Client: What surface of the target does this binder cover?

Consultant: A mostly helical, arginine-rich face of a DUF2218 domain-containing protein from Corynebacterium.

Client: Here is the target sequence: MTSSTARVSTQRPARYAKQLAEHFGRKITASWDGETGRGTLLFDAPDRPLRGEVSLVAGEGVLLMHAECESEEQQELLERVVGLHLVRFGQRDELVVRWRRTGGAEGSTWTVADLD

And the starting minibinder, 90 residues long: MARRRGEDSYAEEYIEEVRNAKSAEEVVRIADRVGNADDAVELLADSPFSVDELRAAMKKRVKRIGPELSSFAEYGDEALEGVRKARAAR

A model of the two together, with the target as the first chain:
Amino acid sequence: MTSSTARVSTQRPARYAKQLAEHFGRKITASWDGETGRGTLLFDAPDRPLRGEVSLVAGEGVLLMHAECESEEQQELLERVVGLHLVRFGQRDELVVRWRRTGGAEGSTWTVADLD
Amino acid sequence: MARRRGEDSYAEEYIEEVRNAKSAEEVVRIADRVGNADDAVELLADSPFSVDELRAAMKKRVKRIGPELSSFAEYGDEALEGVRKARAAR
């Protein structure tokens, strides 16, 4: 079991969390509750290799994301998939997604420069 | 669930960029930012490119960045049908 966290600075954290849940919810179990400012993405699609869970929390000026997977390979893939989607959705706000692994090690970092 | 036009539309953030775009590939890249078919149709239909040009651009994008990172792998055909219908209604 591996995990990582990203604290994404934005004045619109609920807007992006909702967009993530709406987008991924076509294929996976996803939810967003605007009253509590919390949501989940459960990557459980039977026809896709990615397996993991992301919790989403809209805080003051920040979107908090916590990702858990069963392997480092899955953790890297999940960080990339979620990170690049959020950066693509948030290009106007120039969002930066920097993942940090449990224990403080660096995970991956995603910015508009990583978009095709 | 589906968002209503004009209230929480993601497309409104990008409509000017679509109007300045110089290729179908650029329009499709911009439209992929919204992450859902309804908003993508709004952007794509506002562009001057044919459905065939948009389809070809979508296929190139999905091939280049992969089906996990381009939403058009999932709803590209739905969006193109929506473009055809929206233009026919004008």

Consultant: Every structure and binding effect we discuss is computed, not measured. Mutations are always in the binder, and their contact partners belong to the target.

Client: Is Glu13Lys+Leu69Ala worth making? Glu13 forms salt bridges with Arg12 and Arg15 and rests against Arg92. Leu69 sits on Leu84 and has a backbone hydrogen bond to Arg88.

Consultant: Probably not; binding is predicted to fall sharply. No reliable pose emerges. Lysine beside arginines probably brings repulsion, and alanine offers less hydrophobic surface, but either could be responsible.

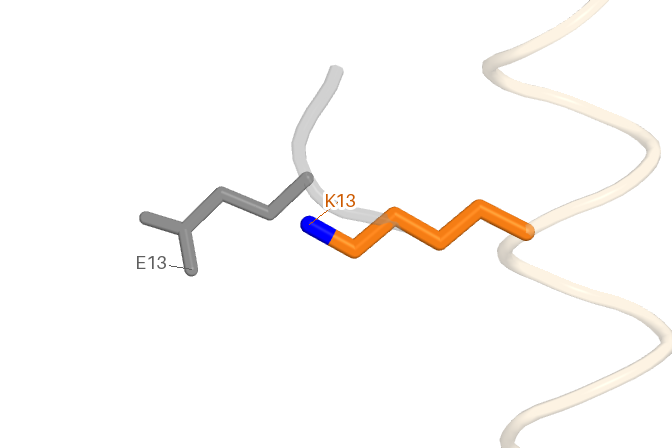
Glu13Lys, with the old binder overlaid on the new pose, the old side chain gray, the new orange, and no target residue (otherwise blue) near enough to draw. Here and below, any dashes link polar atoms that lie close in one sampled model; the text counts only contacts that most of the models share.

Client: Is Arg33Glu+Leu69Tyr an upgrade? Arg33 lies against Gln91, hydrogen-bonds to it and makes a backbone hydrogen bond to Gln19. Leu69 meets Leu84 and Arg88.

Consultant: No, it is a large predicted downgrade, with no trustworthy placement. Tyrosine may be too bulky for leucine's spot, though its effect isn't isolated.

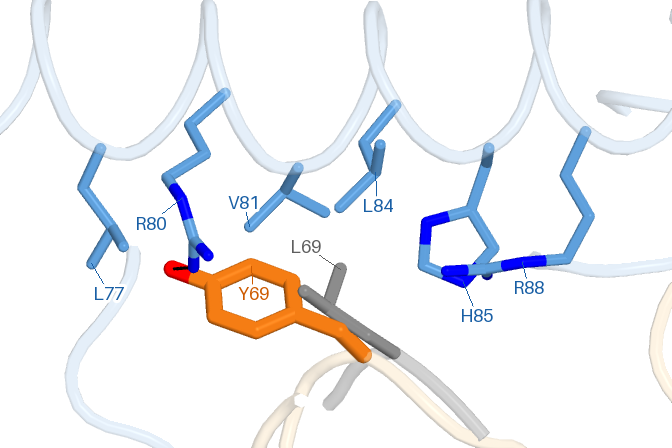
Leu69Tyr with target residues including Val81, Leu84, His85 and Arg88.

Client: What happens with Tyr10Gln+Asp32Lys? Tyr10 lies across Arg15 and Gln19 and hydrogen-bonds to Glu22. Asp32 holds Arg88 through a salt bridge and a backbone hydrogen bond.

Consultant: Predicted binding decreases greatly, and the new contacts are uncertain. Losing the ring and putting positive charge near Arg88 are both plausible costs.

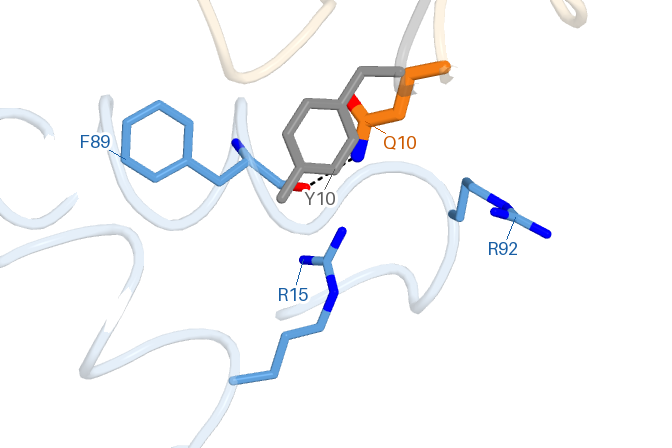
Tyr10Gln, with the old binder overlaid on the new pose, beside target Arg15, Phe89 and Arg92.

Client: Does Glu13Asp+Arg33Glu sacrifice strength? Glu13 contacts Arg12, Arg15 and Arg92, while Arg33 contacts Gln19 and Gln91.

Consultant: Yes, much of the predicted strength goes, along with any dependable pose. Aspartate keeps the charge but may lack the reach. However, Arg33Glu also appears in an earlier poor design and could explain the loss.

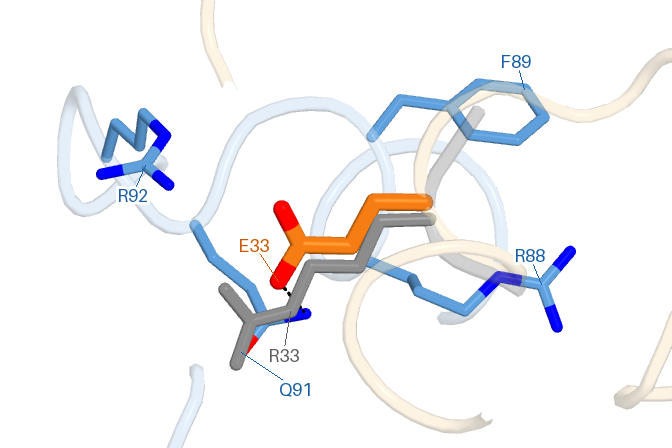
Arg33Glu with target Arg88, Phe89, Gln91 and Arg92.

Client: Is Tyr10Asn+Glu74Gln predicted to be the better binder? Tyr10 touches Arg15, Gln19 and Glu22. Glu74 pairs with Arg26 and leans on Lys27.

Consultant: No, it is predicted far worse, without a settled binding position. Removing both an aromatic surface and a complementary charge may weaken two separate patches.

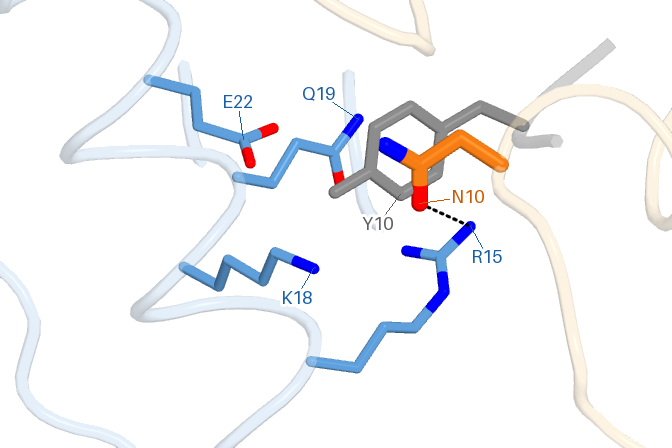
Tyr10Asn with target Arg15, Lys18, Gln19 and Glu22.

Client: How does Gly35Glu+Arg61Lys rate for affinity? Gly35, in a loop, has a backbone hydrogen bond to His23. Arg61 pairs with Asp116 but sits near the like-charged Arg88.

Consultant: Strongly negative, by prediction, and the pose is unresolved. The loop may need glycine's small size or flexibility, though lysine could also contribute.

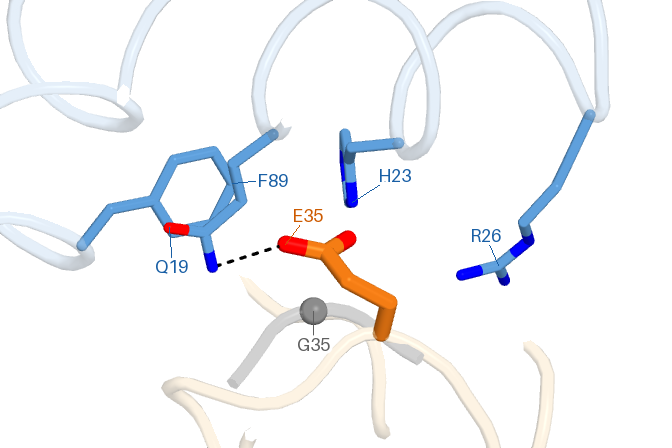
Gly35Glu with target Gln19, His23, Arg26 and Phe89.

Client: Is Ala37Val+Lys60Ala worthwhile? Neither Ala37, in helix 3, nor Lys60, in helix 4, steadily touches the target.

Consultant: Probably, yes. A gain in binding is predicted, and this becomes the working design. Val37 just grazes Arg26, Ala60 makes no lasting contact, and binder Glu13 stops resting against Arg92. These contacts don't explain the gain; less positive charge facing a basic target might.

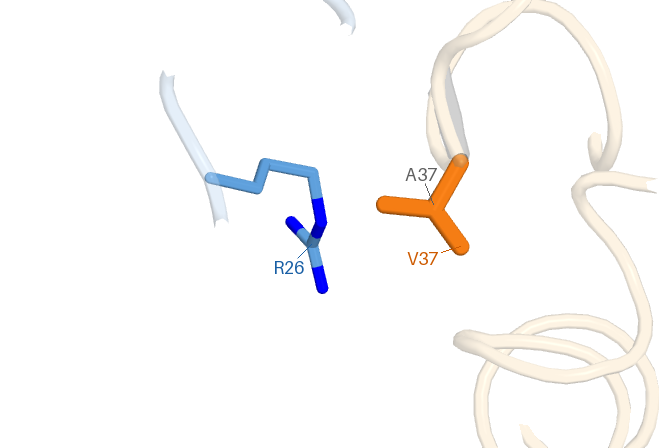
Ala37Val with target Arg26.

Client: Is Asp8Asn+Arg61Gln an upgrade over that working design? Asp8, in a loop, forms a salt bridge with Lys18, as Arg61 does with Asp116.

Consultant: No, the modelled downgrade is large. Neither replacement holds a steady contact. Binder Leu69 gains packing with His85, and binder Ser71 a hydrogen bond to His23, but these apparently cannot make up for the lost charge pairs.

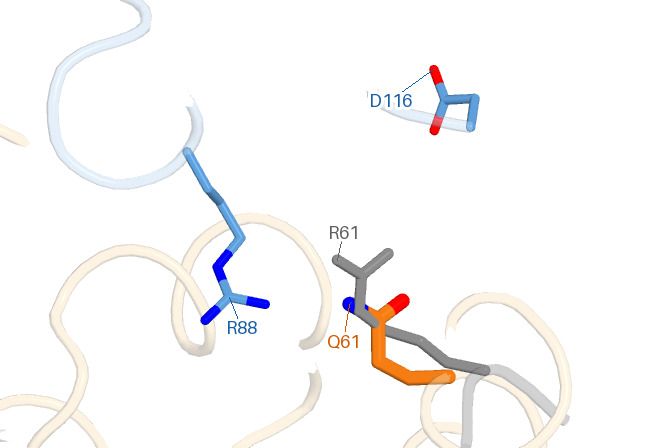
Arg61Gln with target Arg88 and Asp116.

Client: What does Asp8Ser+Tyr10Met do to binding? Asp8 pairs with Lys18, and Tyr10 meets Arg15, Gln19 and Glu22.

Consultant: Binding is expected to drop steeply. Ser8 loses Lys18, Met10 keeps only Gln19, and binder Glu74 switches its salt bridge from Arg26 to Arg48. Together the mutations probably loosen the hold around the start of the binder's first helix.

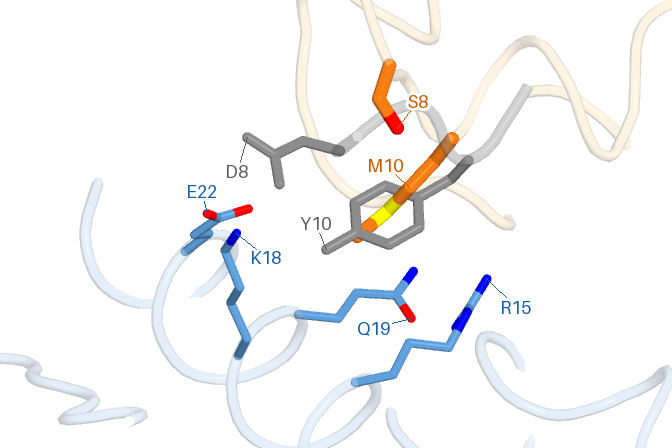
Asp8Ser+Tyr10Met with target Arg15, Lys18, Gln19 and Glu22.

Client: Does Asp32Gln+Arg61His cost binding strength? Asp32 engages Arg88 through packing, a salt bridge and a backbone hydrogen bond. Arg61 pairs with Asp116.

Consultant: Yes, predicted strength falls. Gln32 retains only the packing, His61 has no stable partner, and binder Arg33 loses its hydrogen bond to Gln91. The missing salt bridges are a likely cause, though their shares are unknown.

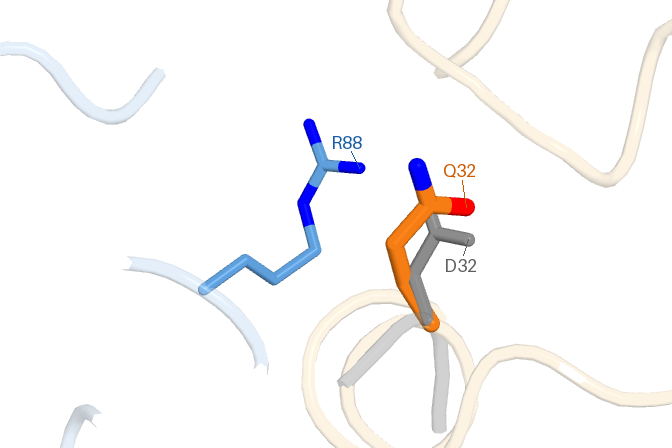
Asp32Gln with target Arg88.

Client: Is Ile30Leu+Asp32Glu expected to bind better? Both sit in helix 2, where Ile30 has no regular target contact and Asp32 holds Arg88.

Consultant: Yes, it is predicted better, and both mutations join the working design. Leu30 makes no steady contact either. Glu32 keeps the salt bridge and packing but drops the backbone bond. Hydrogen bonds also disappear from binder Tyr10 to Glu22 and from binder Tyr14 to the Phe89 backbone. The contacts don't account for the gain, but both replacements favor helices and may steady this one.

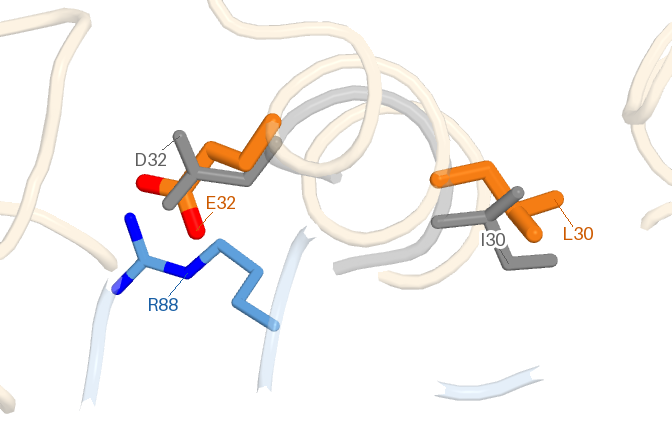
Ile30Leu+Asp32Glu with target Arg88.

Client: Is Tyr10Ile+Leu69Glu positive, negative or null for affinity? Tyr10 now rests on Arg15 and Gln19, and Leu69 still meets Leu84 and Arg88.

Consultant: Most likely negative, with a large computed loss. Yet those contacts survive, and Glu69 adds a salt bridge to Arg80, so the contacts offer no explanation. Burying a charge against Leu84 may be costly, or isoleucine may substitute poorly for the ring.

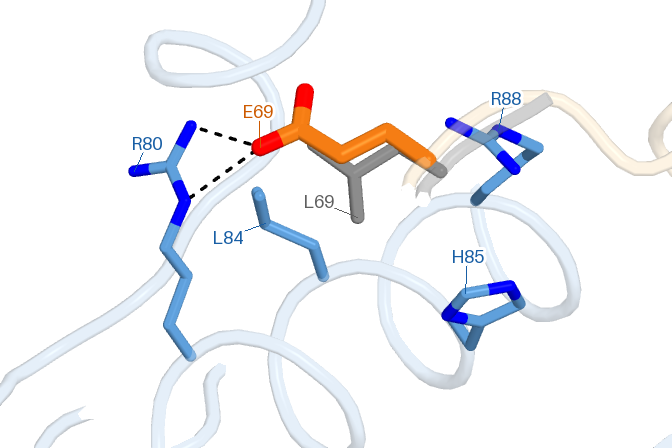
Leu69Glu with target Arg80, Leu84, His85 and Arg88.

Client: Would Glu13Lys+Glu17Phe be worth it? In helix 1, Glu13 pairs with Arg12 and Arg15 and has a backbone hydrogen bond to Arg92, which also forms a salt bridge with binder Glu17.

Consultant: Probably not; weaker binding is predicted. Neither new residue finds a steady partner, and the binder shifts. Its Tyr10 moves from Arg15 and Gln19 to Gln91 and Arg92, its Val34 lets go of Gln19, and its Arg29 meets Asp116. The glutamates may help fix the binder's position.

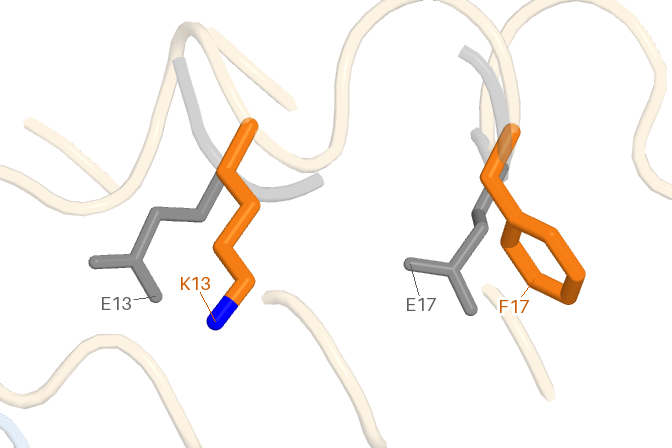
Glu13Lys+Glu17Phe, with the old binder overlaid on the new pose and no target residue near enough to draw.

Client: Is Tyr10Asp+Arg33Val a step up? Tyr10 lies on Arg15 and Gln19, while Arg33 bonds to Gln19 and Gln91.

Consultant: No, it is a predicted sideways move, so the working design stands. Asp10 forms a salt bridge with Arg15 and a hydrogen bond with Gln19. Val33 loses arginine's hydrogen bonds but nestles against Arg88 and Gln91. Each swap may be tolerated, or one may offset the other.

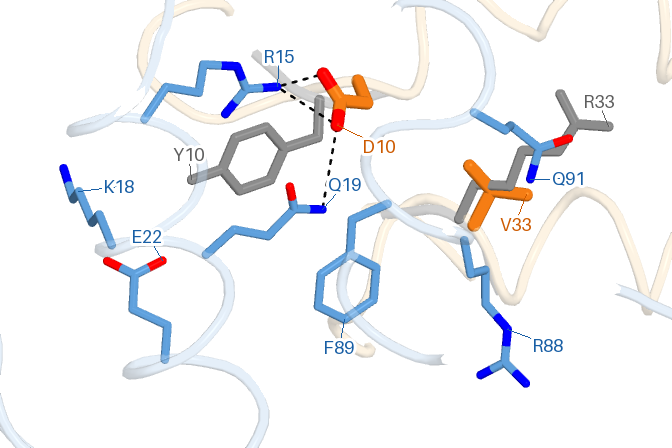
Tyr10Asp+Arg33Val with target residues including Arg15, Gln19, Arg88 and Gln91.

Client: What happens to binding with Glu12Asp+Ile65Leu? Glu12, in helix 1, has no steady partner. Ile65, in helix 4, rests against Asp116.

Consultant: Predicted binding increases, and both mutations are carried forward. Asp12 stays out of steady contact, and Leu65 only brushes Arg88. Binder Tyr10 regains its hydrogen bond to Glu22, and binder Arg61 no longer crowds Arg88 with like charge. Those indirect changes may outweigh binder Glu32 losing its hold on Arg88.

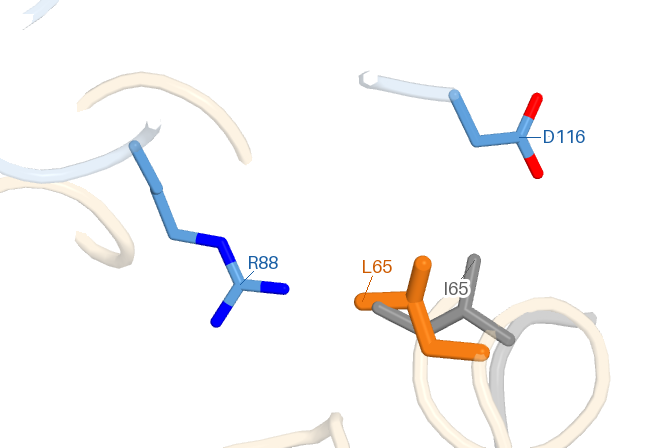
Ile65Leu with target Arg88 and Asp116.

Client: Does Glu13Met+Arg33Met give up strength? Glu13 still engages Arg12, Arg15 and Arg92, and Arg33 engages Gln19 and Gln91.

Consultant: Yes, a great deal, by prediction. Both backbone hydrogen bonds remain, and Met33 lies against Arg88 and Gln91, but the salt bridges to Arg12 and Arg15 and the hydrogen bond to Gln91 vanish. Binder Tyr10 also loses Glu22, and binder Arg61 is near Arg88 again. Packing probably cannot replace the lost polar contacts.

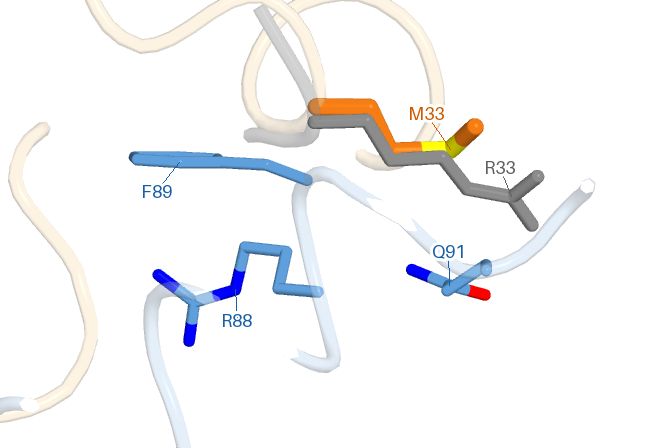
Arg33Met with target Arg88, Phe89 and Gln91.

Client: Which design is best overall?

Consultant: The one carrying Glu12Asp+Ile30Leu+Asp32Glu+Ala37Val+Lys60Ala+Ile65Leu. It is predicted to bind far better than the start, with a confidently modelled interface. Its sequence is: MARRRGEDSYADEYIEEVRNAKSAEEVVRLAERVGNVDDAVELLADSPFSVDELRAAMKARVKRLGPELSSFAEYGDEALEGVRKARAAR

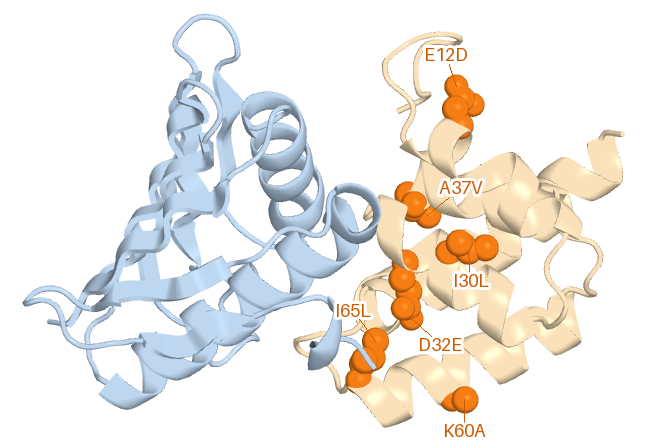
The final complex, with the target pale blue, the binder pale orange and side chains that differ from the start as orange spheres.

Client: So what does this target want from a binder?

Consultant: The predictions favor acidic side chains facing the target's basic ones: binder Asp8 with Lys18, Glu13 with Arg12 and Arg15, Glu17 with Arg92, and Glu74 and Glu78 with Arg26. For packing, they favor binder Tyr10 on Arg15 and Gln19 and hydrophobic Leu69 on Val81 and Leu84, accompanied by Tyr14 on Arg92 and Tyr75 on Arg26. Binder Arg33, Val34 and Gly35 supply backbone hydrogen bonds to target Gln19 and His23.

The predicted gains come from mostly conservative changes around that core. Designs fare worse when they neutralize or reverse the interface acids, replace Gly35, or make position 69 tiny, aromatic or charged. Replacing Tyr10 or Arg33 breaks even only as Tyr10Asp+Arg33Val, and every design replacing Arg61 loses ground. Because all the mutations come in pairs, each preference at a single position remains an inference.